The target is a bacterial surface antigen (D15) domain-containing protein from Bacillota.

Target sequence: MINFIEDVVRFPEALTGGRTISRLFRTYPFRVLSASSVLSGIDYGFSDQEGMFFRTTIDTSAHIISPYEVVVNITYGFRSREFDKRTDATIKYTLFLNQLYWPT

Starting minibinder sequence: SNLYSRKTIRHIVSFLIKFVRDHGLDPEEALRELLRRFREIGASPEEEEAMREFFEELMAEAAREDQ

Structure prediction before any mutation:
Amino acid sequence: MINFIEDVVRFPEALTGGRTISRLFRTYPFRVLSASSVLSGIDYGFSDQEGMFFRTTIDTSAHIISPYEVVVNITYGFRSREFDKRTDATIKYTLFLNQLYWPT
Amino acid sequence: SNLYSRKTIRHIVSFLIKFVRDHGLDPEEALRELLRRFREIGASPEEEEAMREFFEELMAEAAREDQ
């Protein structure tokens, strides 16, 4: 059985050097066989008072950590010369699940 | 009224195809379930049509690469 979960994660402050947020999904009583995540929306920006940045990193991954549990990691980071600058981001992702049709 | 750009829709469908091929799943069944889920969250008829269009395009591309 294929299932899809749309979700959103907000990074409320500047994360120079990057930060990862994790989301746990429980599928009990339906065993998860495979899982994958993809970015489905990215909204980030800097105020006119925030200096130049020269790199940003946005990533997602999904991991089956038990027969009934999937962890999705979302990473947002940037590099700038000014550590005190703040940036926020809203990152949407889609989790693809293949799970059993009935309890096991 | 649209939840996603056409570029985002293409990206999602590309990952759907990769996911179904990597795990030996039925591509047509996967598309039906994707469309059902996206209707539930309020996807527009234009978004649904885009999903079908990209699915056909990307499935044909994948078939050519297998040869």

All structures and outcomes described here are predictions from a structural model, plausible but not verified by measurement.

## Variant 1: H23N

After H23N, the predicted affinity for the target is higher. In helix 1 of the starting binder, H23 rests against target S34. Asparagine instead hydrogen-bonds to target S34 and N98, while binder F19, A30 and E33 gain contact with target I2. A compact amide that both donates and accepts hydrogen bonds probably suits this polar spot. This variant becomes the parent, the design on which further replacements are made.

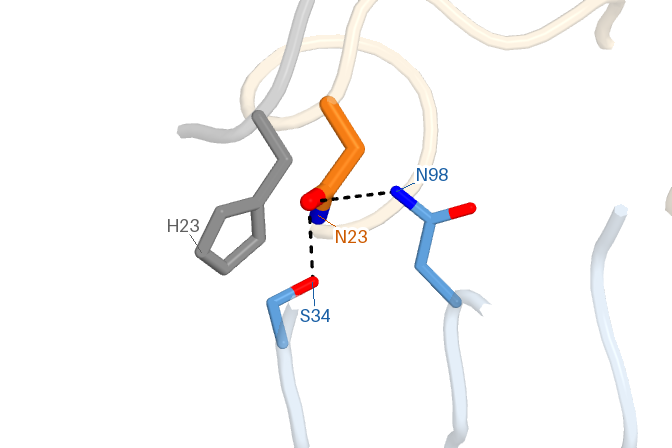
H23N with target S34 and N98, showing the old side chain in gray, the new one in orange and target residues in blue. Only one of the repeated predictions is pictured each time, with dashes for its possible hydrogen bonds; the text follows the consensus of the predictions, so the two can differ.

## Variant 2: F15T

In the F15T variant, the modelled interaction with the target is weaker than in the parent. F15, in binder helix 1, lies across target S36, S37, V38 and F96. The smaller threonine keeps V38 and F96 but no longer reaches the serines. The reduced coverage may explain the loss in this background, although binder F19 gains contact with target S34. The parent is retained.

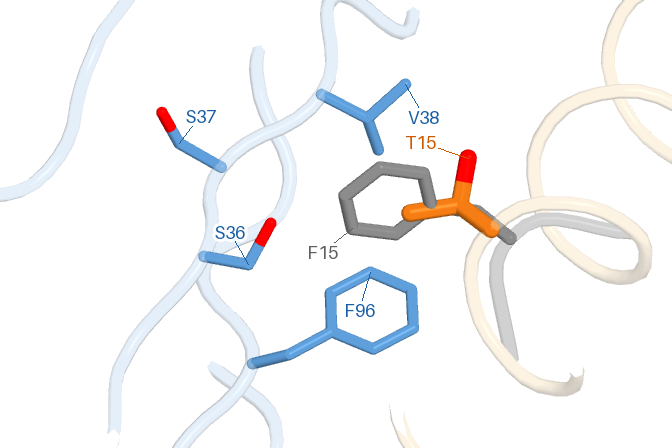
F15T with target S36, S37, V38 and F96.

## Variant 3: F15T/I17V/F38L

F15T/I17V/F38L is predicted to be unfavorable for binding. Binder T15 again gives up target S36 and S37, and position 17 has no persistent target contact with either side chain. In binder helix 2, L38 loses the contact that phenylalanine makes with target E6, and E33 loses target F4. The smaller interface is a plausible cause, but the contributions cannot be separated. None of the replacements is kept.

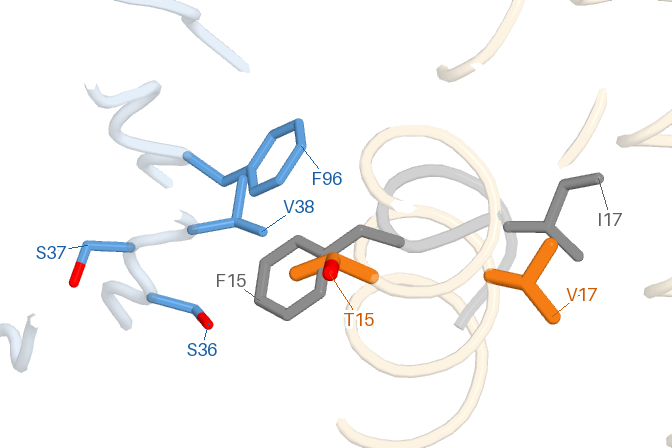
F15T and I17V with target S36, S37, V38 and F96.

## Variant 4: Y4K/H11F/F19I

After Y4K/H11F/F19I, the computed affinity is far lower. In the parent, loop residue Y4 hydrogen-bonds to target E6 and touches target S40, H11 meets target V38, and F19 nestles among target I2, A35, S36, F96, L97 and N98. The variant cannot be placed reliably on the target, so its contacts are unknown. Removing the well-embedded F19 ring may matter, but no single replacement is isolated. The parent stands.

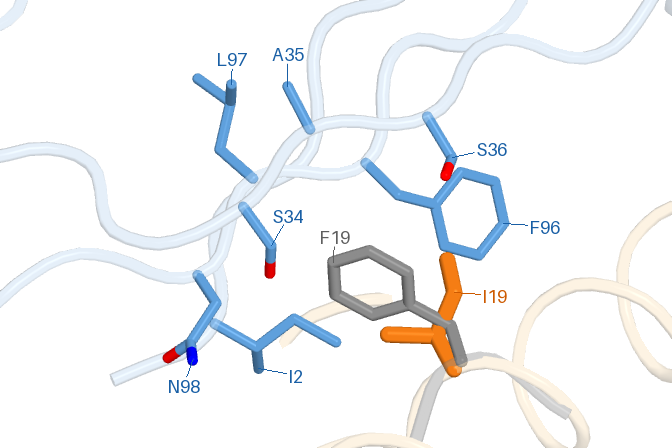
F19I, with the variant superimposed on the parent's pose, beside target I2, S34, A35, S36, F96, L97 and N98.

## Variant 5: L34E

In the L34E variant, binding is expected to be far weaker than in the parent. L34, in binder helix 2, sits against target F4. Glutamate still touches that ring, but binder F38 loses target E6, while binder F19 gains target S34. The likely cost is a carboxylate partly shielded from water by a nonpolar neighbor, so a contact can persist while its chemistry deteriorates. Leucine is retained.

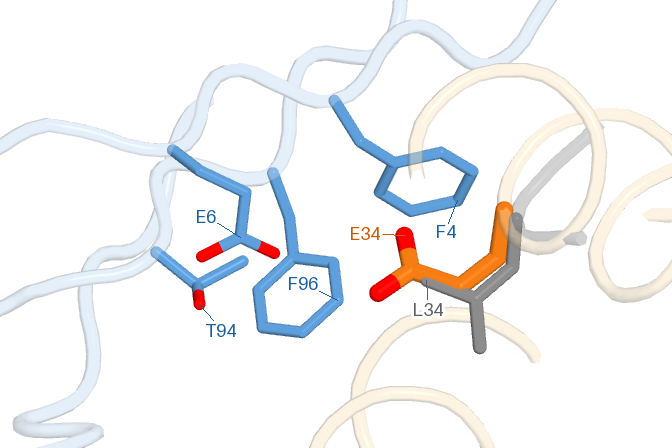
L34E with target F4, E6, T94 and F96.

## Variant 6: R37F

R37F is favorable for binding in the model. R37, in binder helix 2, hydrogen-bonds to target N3 and the backbone of target F4, and also leans on F4. Phenylalanine gives up those bonds and lies along target strand residues F4, I5 and E6. Binder E33 loses target F4, and binder F38 and I41 lose target E6. The ring's broad nonpolar surface apparently outweighs these losses, and this variant becomes the parent.

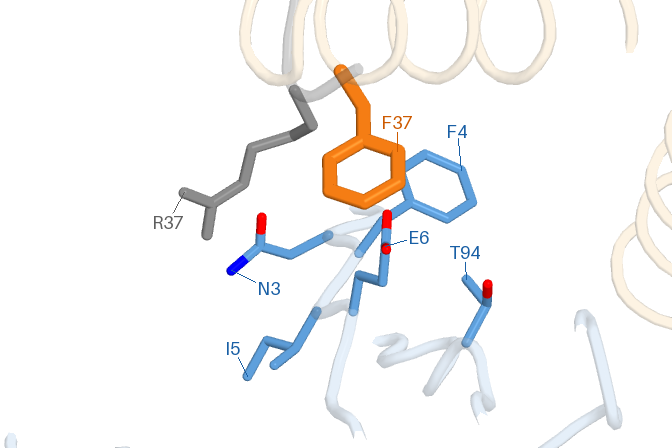
R37F with target N3, F4, I5, E6 and T94.

## Variant 7: L3D/N23F/L25Q

After L3D/N23F/L25Q, the predicted affinity falls sharply. In the parent, L3 only grazes target K92, N23 hydrogen-bonds to target S34, and loop residue L25 contacts target I2 and N98. No dependable arrangement emerges for the variant. A phenylalanine side chain cannot reproduce the amide's hydrogen bond, and glutamine is a more polar partner for target I2, but these remain untested as separate causes. The parent is unchanged.

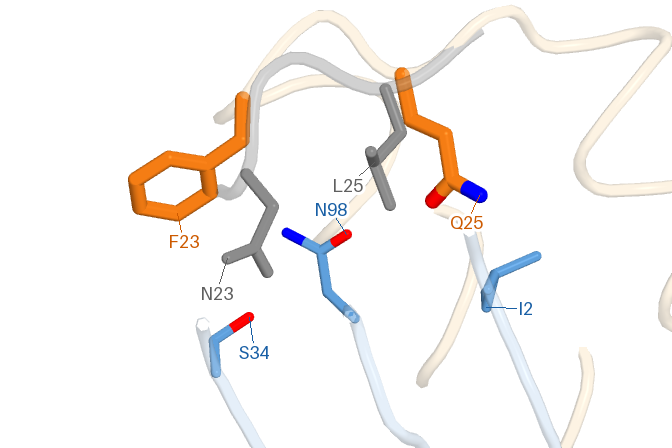
N23F and L25Q, with the variant superimposed on the parent's pose, beside target I2, S34 and N98.

## Variant 8: F37E

In the F37E variant, the computed association is much weaker than in the parent. Glutamate keeps contact with target F4 and hydrogen-bonds to the backbone of target E6, but the ring's packing against I5 and E6 disappears. Binder E29 gains a hydrogen bond to target Y101, and binder E33 and F38 regain target F4 and E6, respectively. These additions seem unable to replace aromatic coverage of the strand. F37 stays.

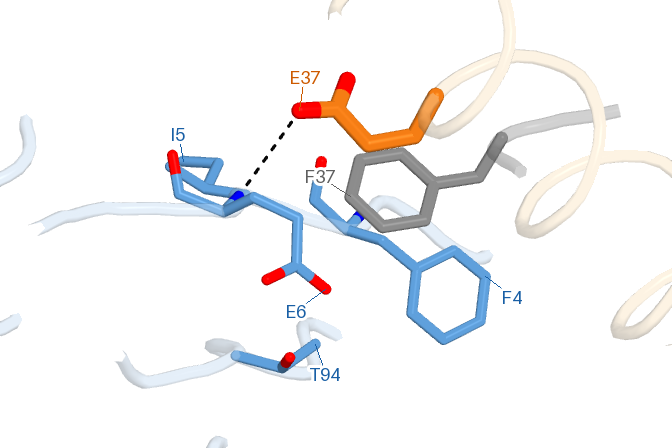
F37E with target F4, I5, E6 and T94.

## Variant 9: F19L

F19L is predicted to be strongly unfavorable for binding. From helix 1, the parent's F19 reaches target I2, S34, A35, S36, F96, L97 and N98, bridging separate strands. With leucine, the binder's position on the target becomes uncertain. Because leucine is also hydrophobic, the result suggests that this site needs the size or flat shape of the ring. The replacement is discarded.

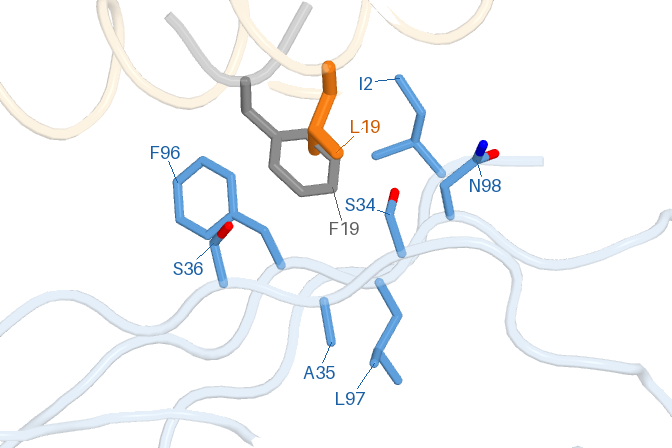
F19L with target I2, S34, A35, S36, F96, L97 and N98.

## Variant 10: E65A

After E65A, the modelled affinity is about the same. Position 65 lies in binder helix 3, where neither glutamate nor alanine makes lasting contact with the target. Removing a charge away from the interface would be expected to matter little. The parent keeps E65.

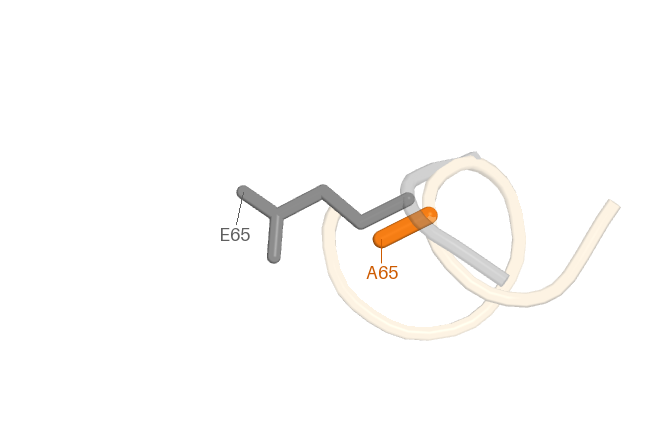
E65A, with no target residue near enough to be drawn.

## Variant 11: A30Y

In the A30Y variant, predicted binding is far weaker than in the parent. A30, in binder helix 2, lightly brushes target I2 and F4. The tyrosine variant has no well-defined placement on the target. A large ring probably cannot fit where the helix approaches the target, so a marginal contact need not indicate spare room. Alanine is retained.

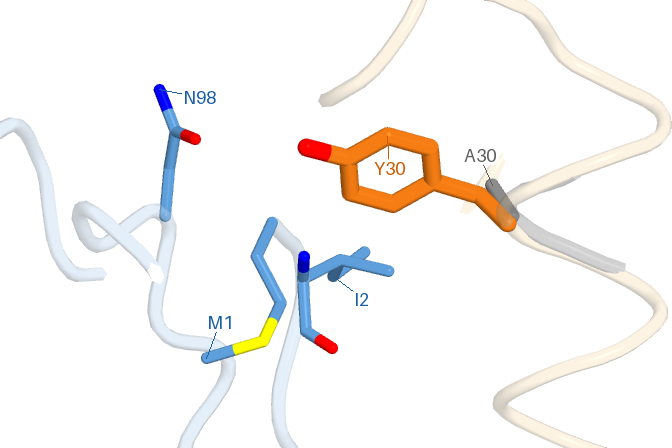
A30Y, with the variant superimposed on the parent's pose, beside target M1, I2 and N98.

## Variant 12: I41E

I41E is roughly neutral for binding in the model. I41, in binder helix 2, has only a glancing contact with target E6 in this parent. Glutamate places a negative charge near that acidic residue. Any repulsion appears small, perhaps because both side chains remain accessible to water. The parent is unchanged.

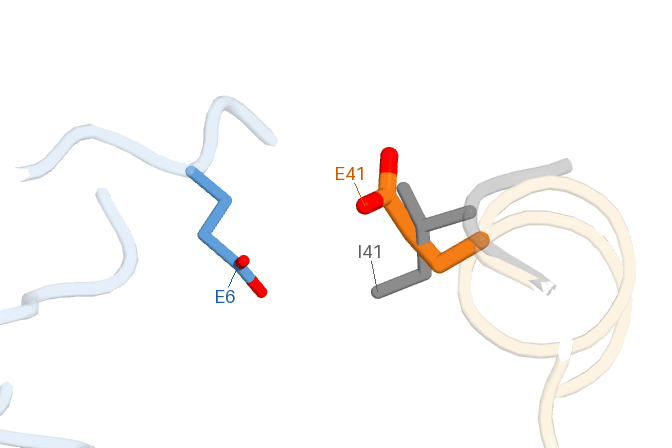
I41E with target E6.

## Variant 13: H11N

After H11N, the expected affinity is essentially unchanged. H11, in binder helix 1, rests on target V38, whereas asparagine only skims target V38 and L39. The histidine contact therefore seems to contribute little. The variant does not displace the parent.

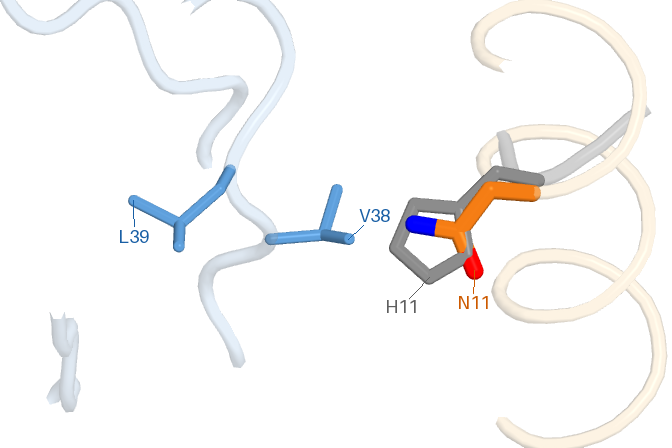
H11N with target V38 and L39.

## Variant 14: H11N/F15T/I41E

In the H11N/F15T/I41E variant, the modelled interaction is stronger than in the parent. Binder N11 only grazes target V38, T15 keeps target V38 and F96 while losing S36 and S37, and E41 sits near the like charge of target E6. These contacts do not explain the gain. Individually, H11N and I41E are about neutral, and F15T is unfavorable in an earlier parent lacking R37F, so the effects appear to depend on context. All three are carried forward in the new parent.

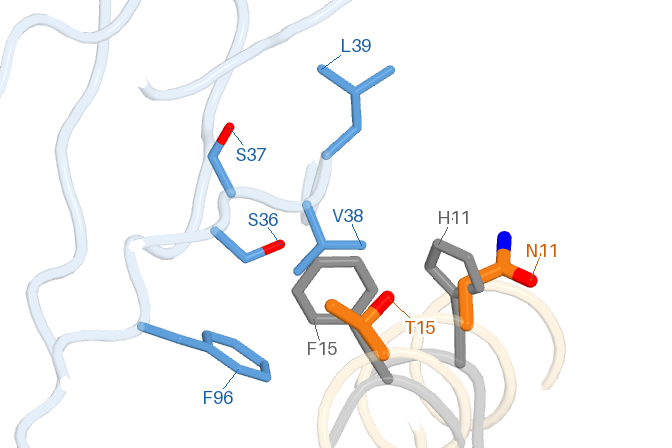
F15T and H11N with target S36, S37, V38, L39 and F96.

## Variant 15: F37S

F37S is computed to be highly unfavorable for binding. Where the binder's phenylalanine spans target F4, I5 and E6, serine reaches only F4, although binder E41 now settles against target E6. As with glutamate at position 37, a polar side chain seems a poor substitute for the ring's coverage of this strand. The parent keeps F37.

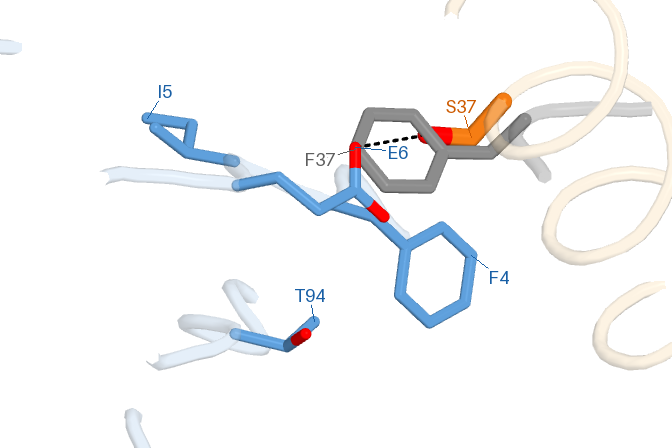
F37S with target F4, I5, E6 and T94.

## Variant 16: N11F/L25T/E33L

After N11F/L25T/E33L, the predicted affinity is much lower. Binder F11, like asparagine, hardly meets target V38. In the binder loop, T25 keeps target I2 but loses leucine's contact with target N98, which binder N23 now touches and hydrogen-bonds to. In helix 2, L33 exchanges glutamate's packing against target I2 for faint contacts with I2 and F4. Looser packing around target I2 and N98 may be responsible, though no replacement can be singled out. The parent stands.

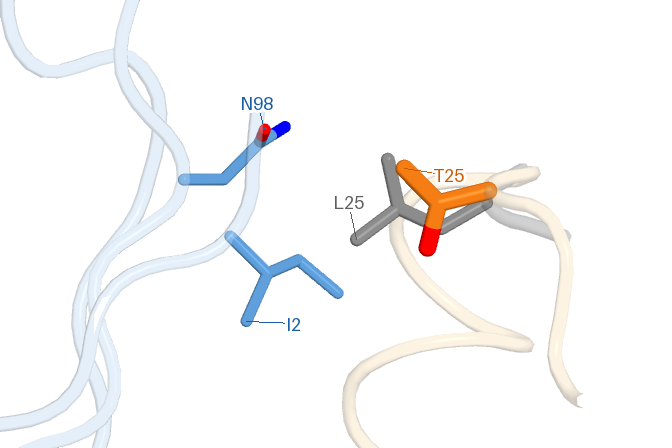
L25T with target I2 and N98.

## Variant 17: E49Q

In the E49Q variant, binding is predicted to be about as strong as in the parent. Neither side chain at this position in binder helix 3 engages the target consistently, which probably explains why neutralizing the charge has little effect. The replacement is not adopted.

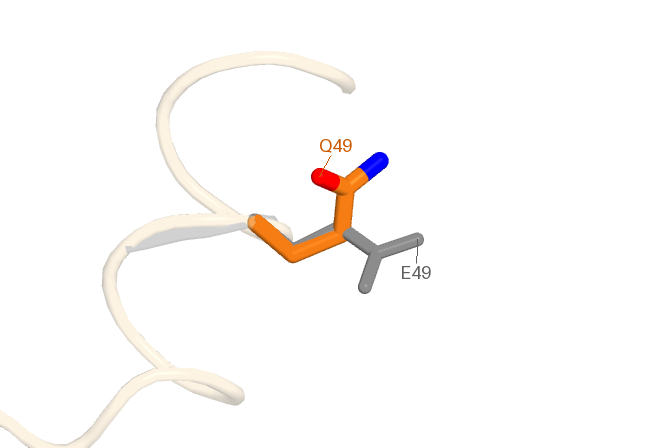
E49Q, with no target residue near enough to be drawn.

## Variant 18: I12M/F19L/F37V

I12M/F19L/F37V is strongly unfavorable for modelled binding. In the parent, I12 contacts target S40, F19 fills the site around target S36 and F96, and F37 covers target F4, I5 and E6. The variant's placement is too uncertain to assign new contacts. F19L alone causes a large loss in an earlier parent and may suffice here, leaving the effects of I12M and F37V unresolved. The parent is retained.

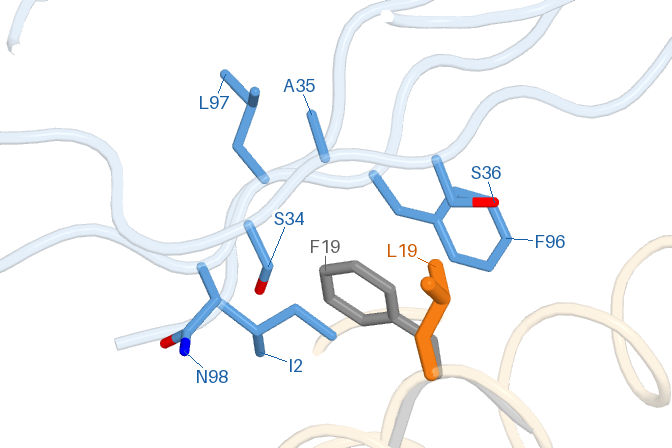
F19L, with the variant superimposed on the parent's pose, beside target I2, S34, A35, S36, F96, L97 and N98.

## Final design and target preferences

The best design overall is variant 14, which carries H11N/F15T/H23N/R37F/I41E relative to the start. It is predicted to bind far better than the starting design, and its interface is modelled with confidence.

Final sequence: SNLYSRKTIRNIVSTLIKFVRDNGLDPEEALRELLRFFREEGASPEEEEAMREFFEELMAEAAREDQ

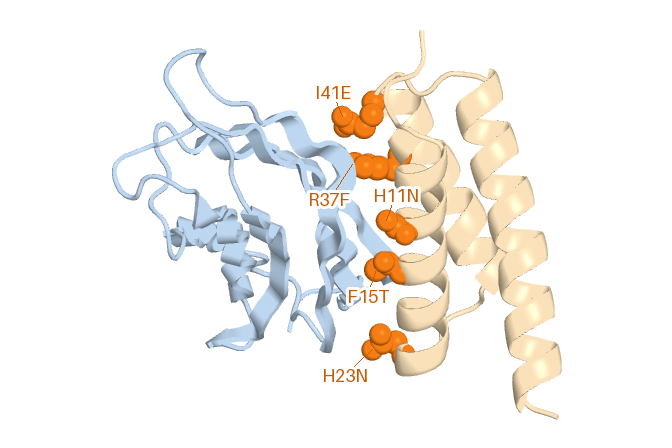
The final complex, with the target in pale blue, the binder in pale orange and side chains that differ from the start as orange spheres.

The predictions favor a binder whose first two helices cover the target's strands with aromatic anchors. Binder F19 occupies the site formed by target I2, S34 to S36 and F96 to N98, while binder F37 lies along target F4 to E6. Around these, the model prefers nonpolar L34 against target F4, a small residue at binder position 30, and a hydrogen-bonding asparagine at position 23 beside target S34.

Other binder contacts persist but are not tested individually: L25 with target I2 and N98, E33 with target I2, L16 with target F4 and F96, T8 and I12 with target S40, and the hydrogen bond from Y4 to target E6. Binder positions 11, 41, 49 and 65 tolerate the single replacements tried, whereas T15 is favored only alongside N11 and E41 in the F37 background.

The predictions argue against leucine in place of the ring at binder position 19, glutamate or serine at 37, a negative charge at 34 and a bulky side chain at 30.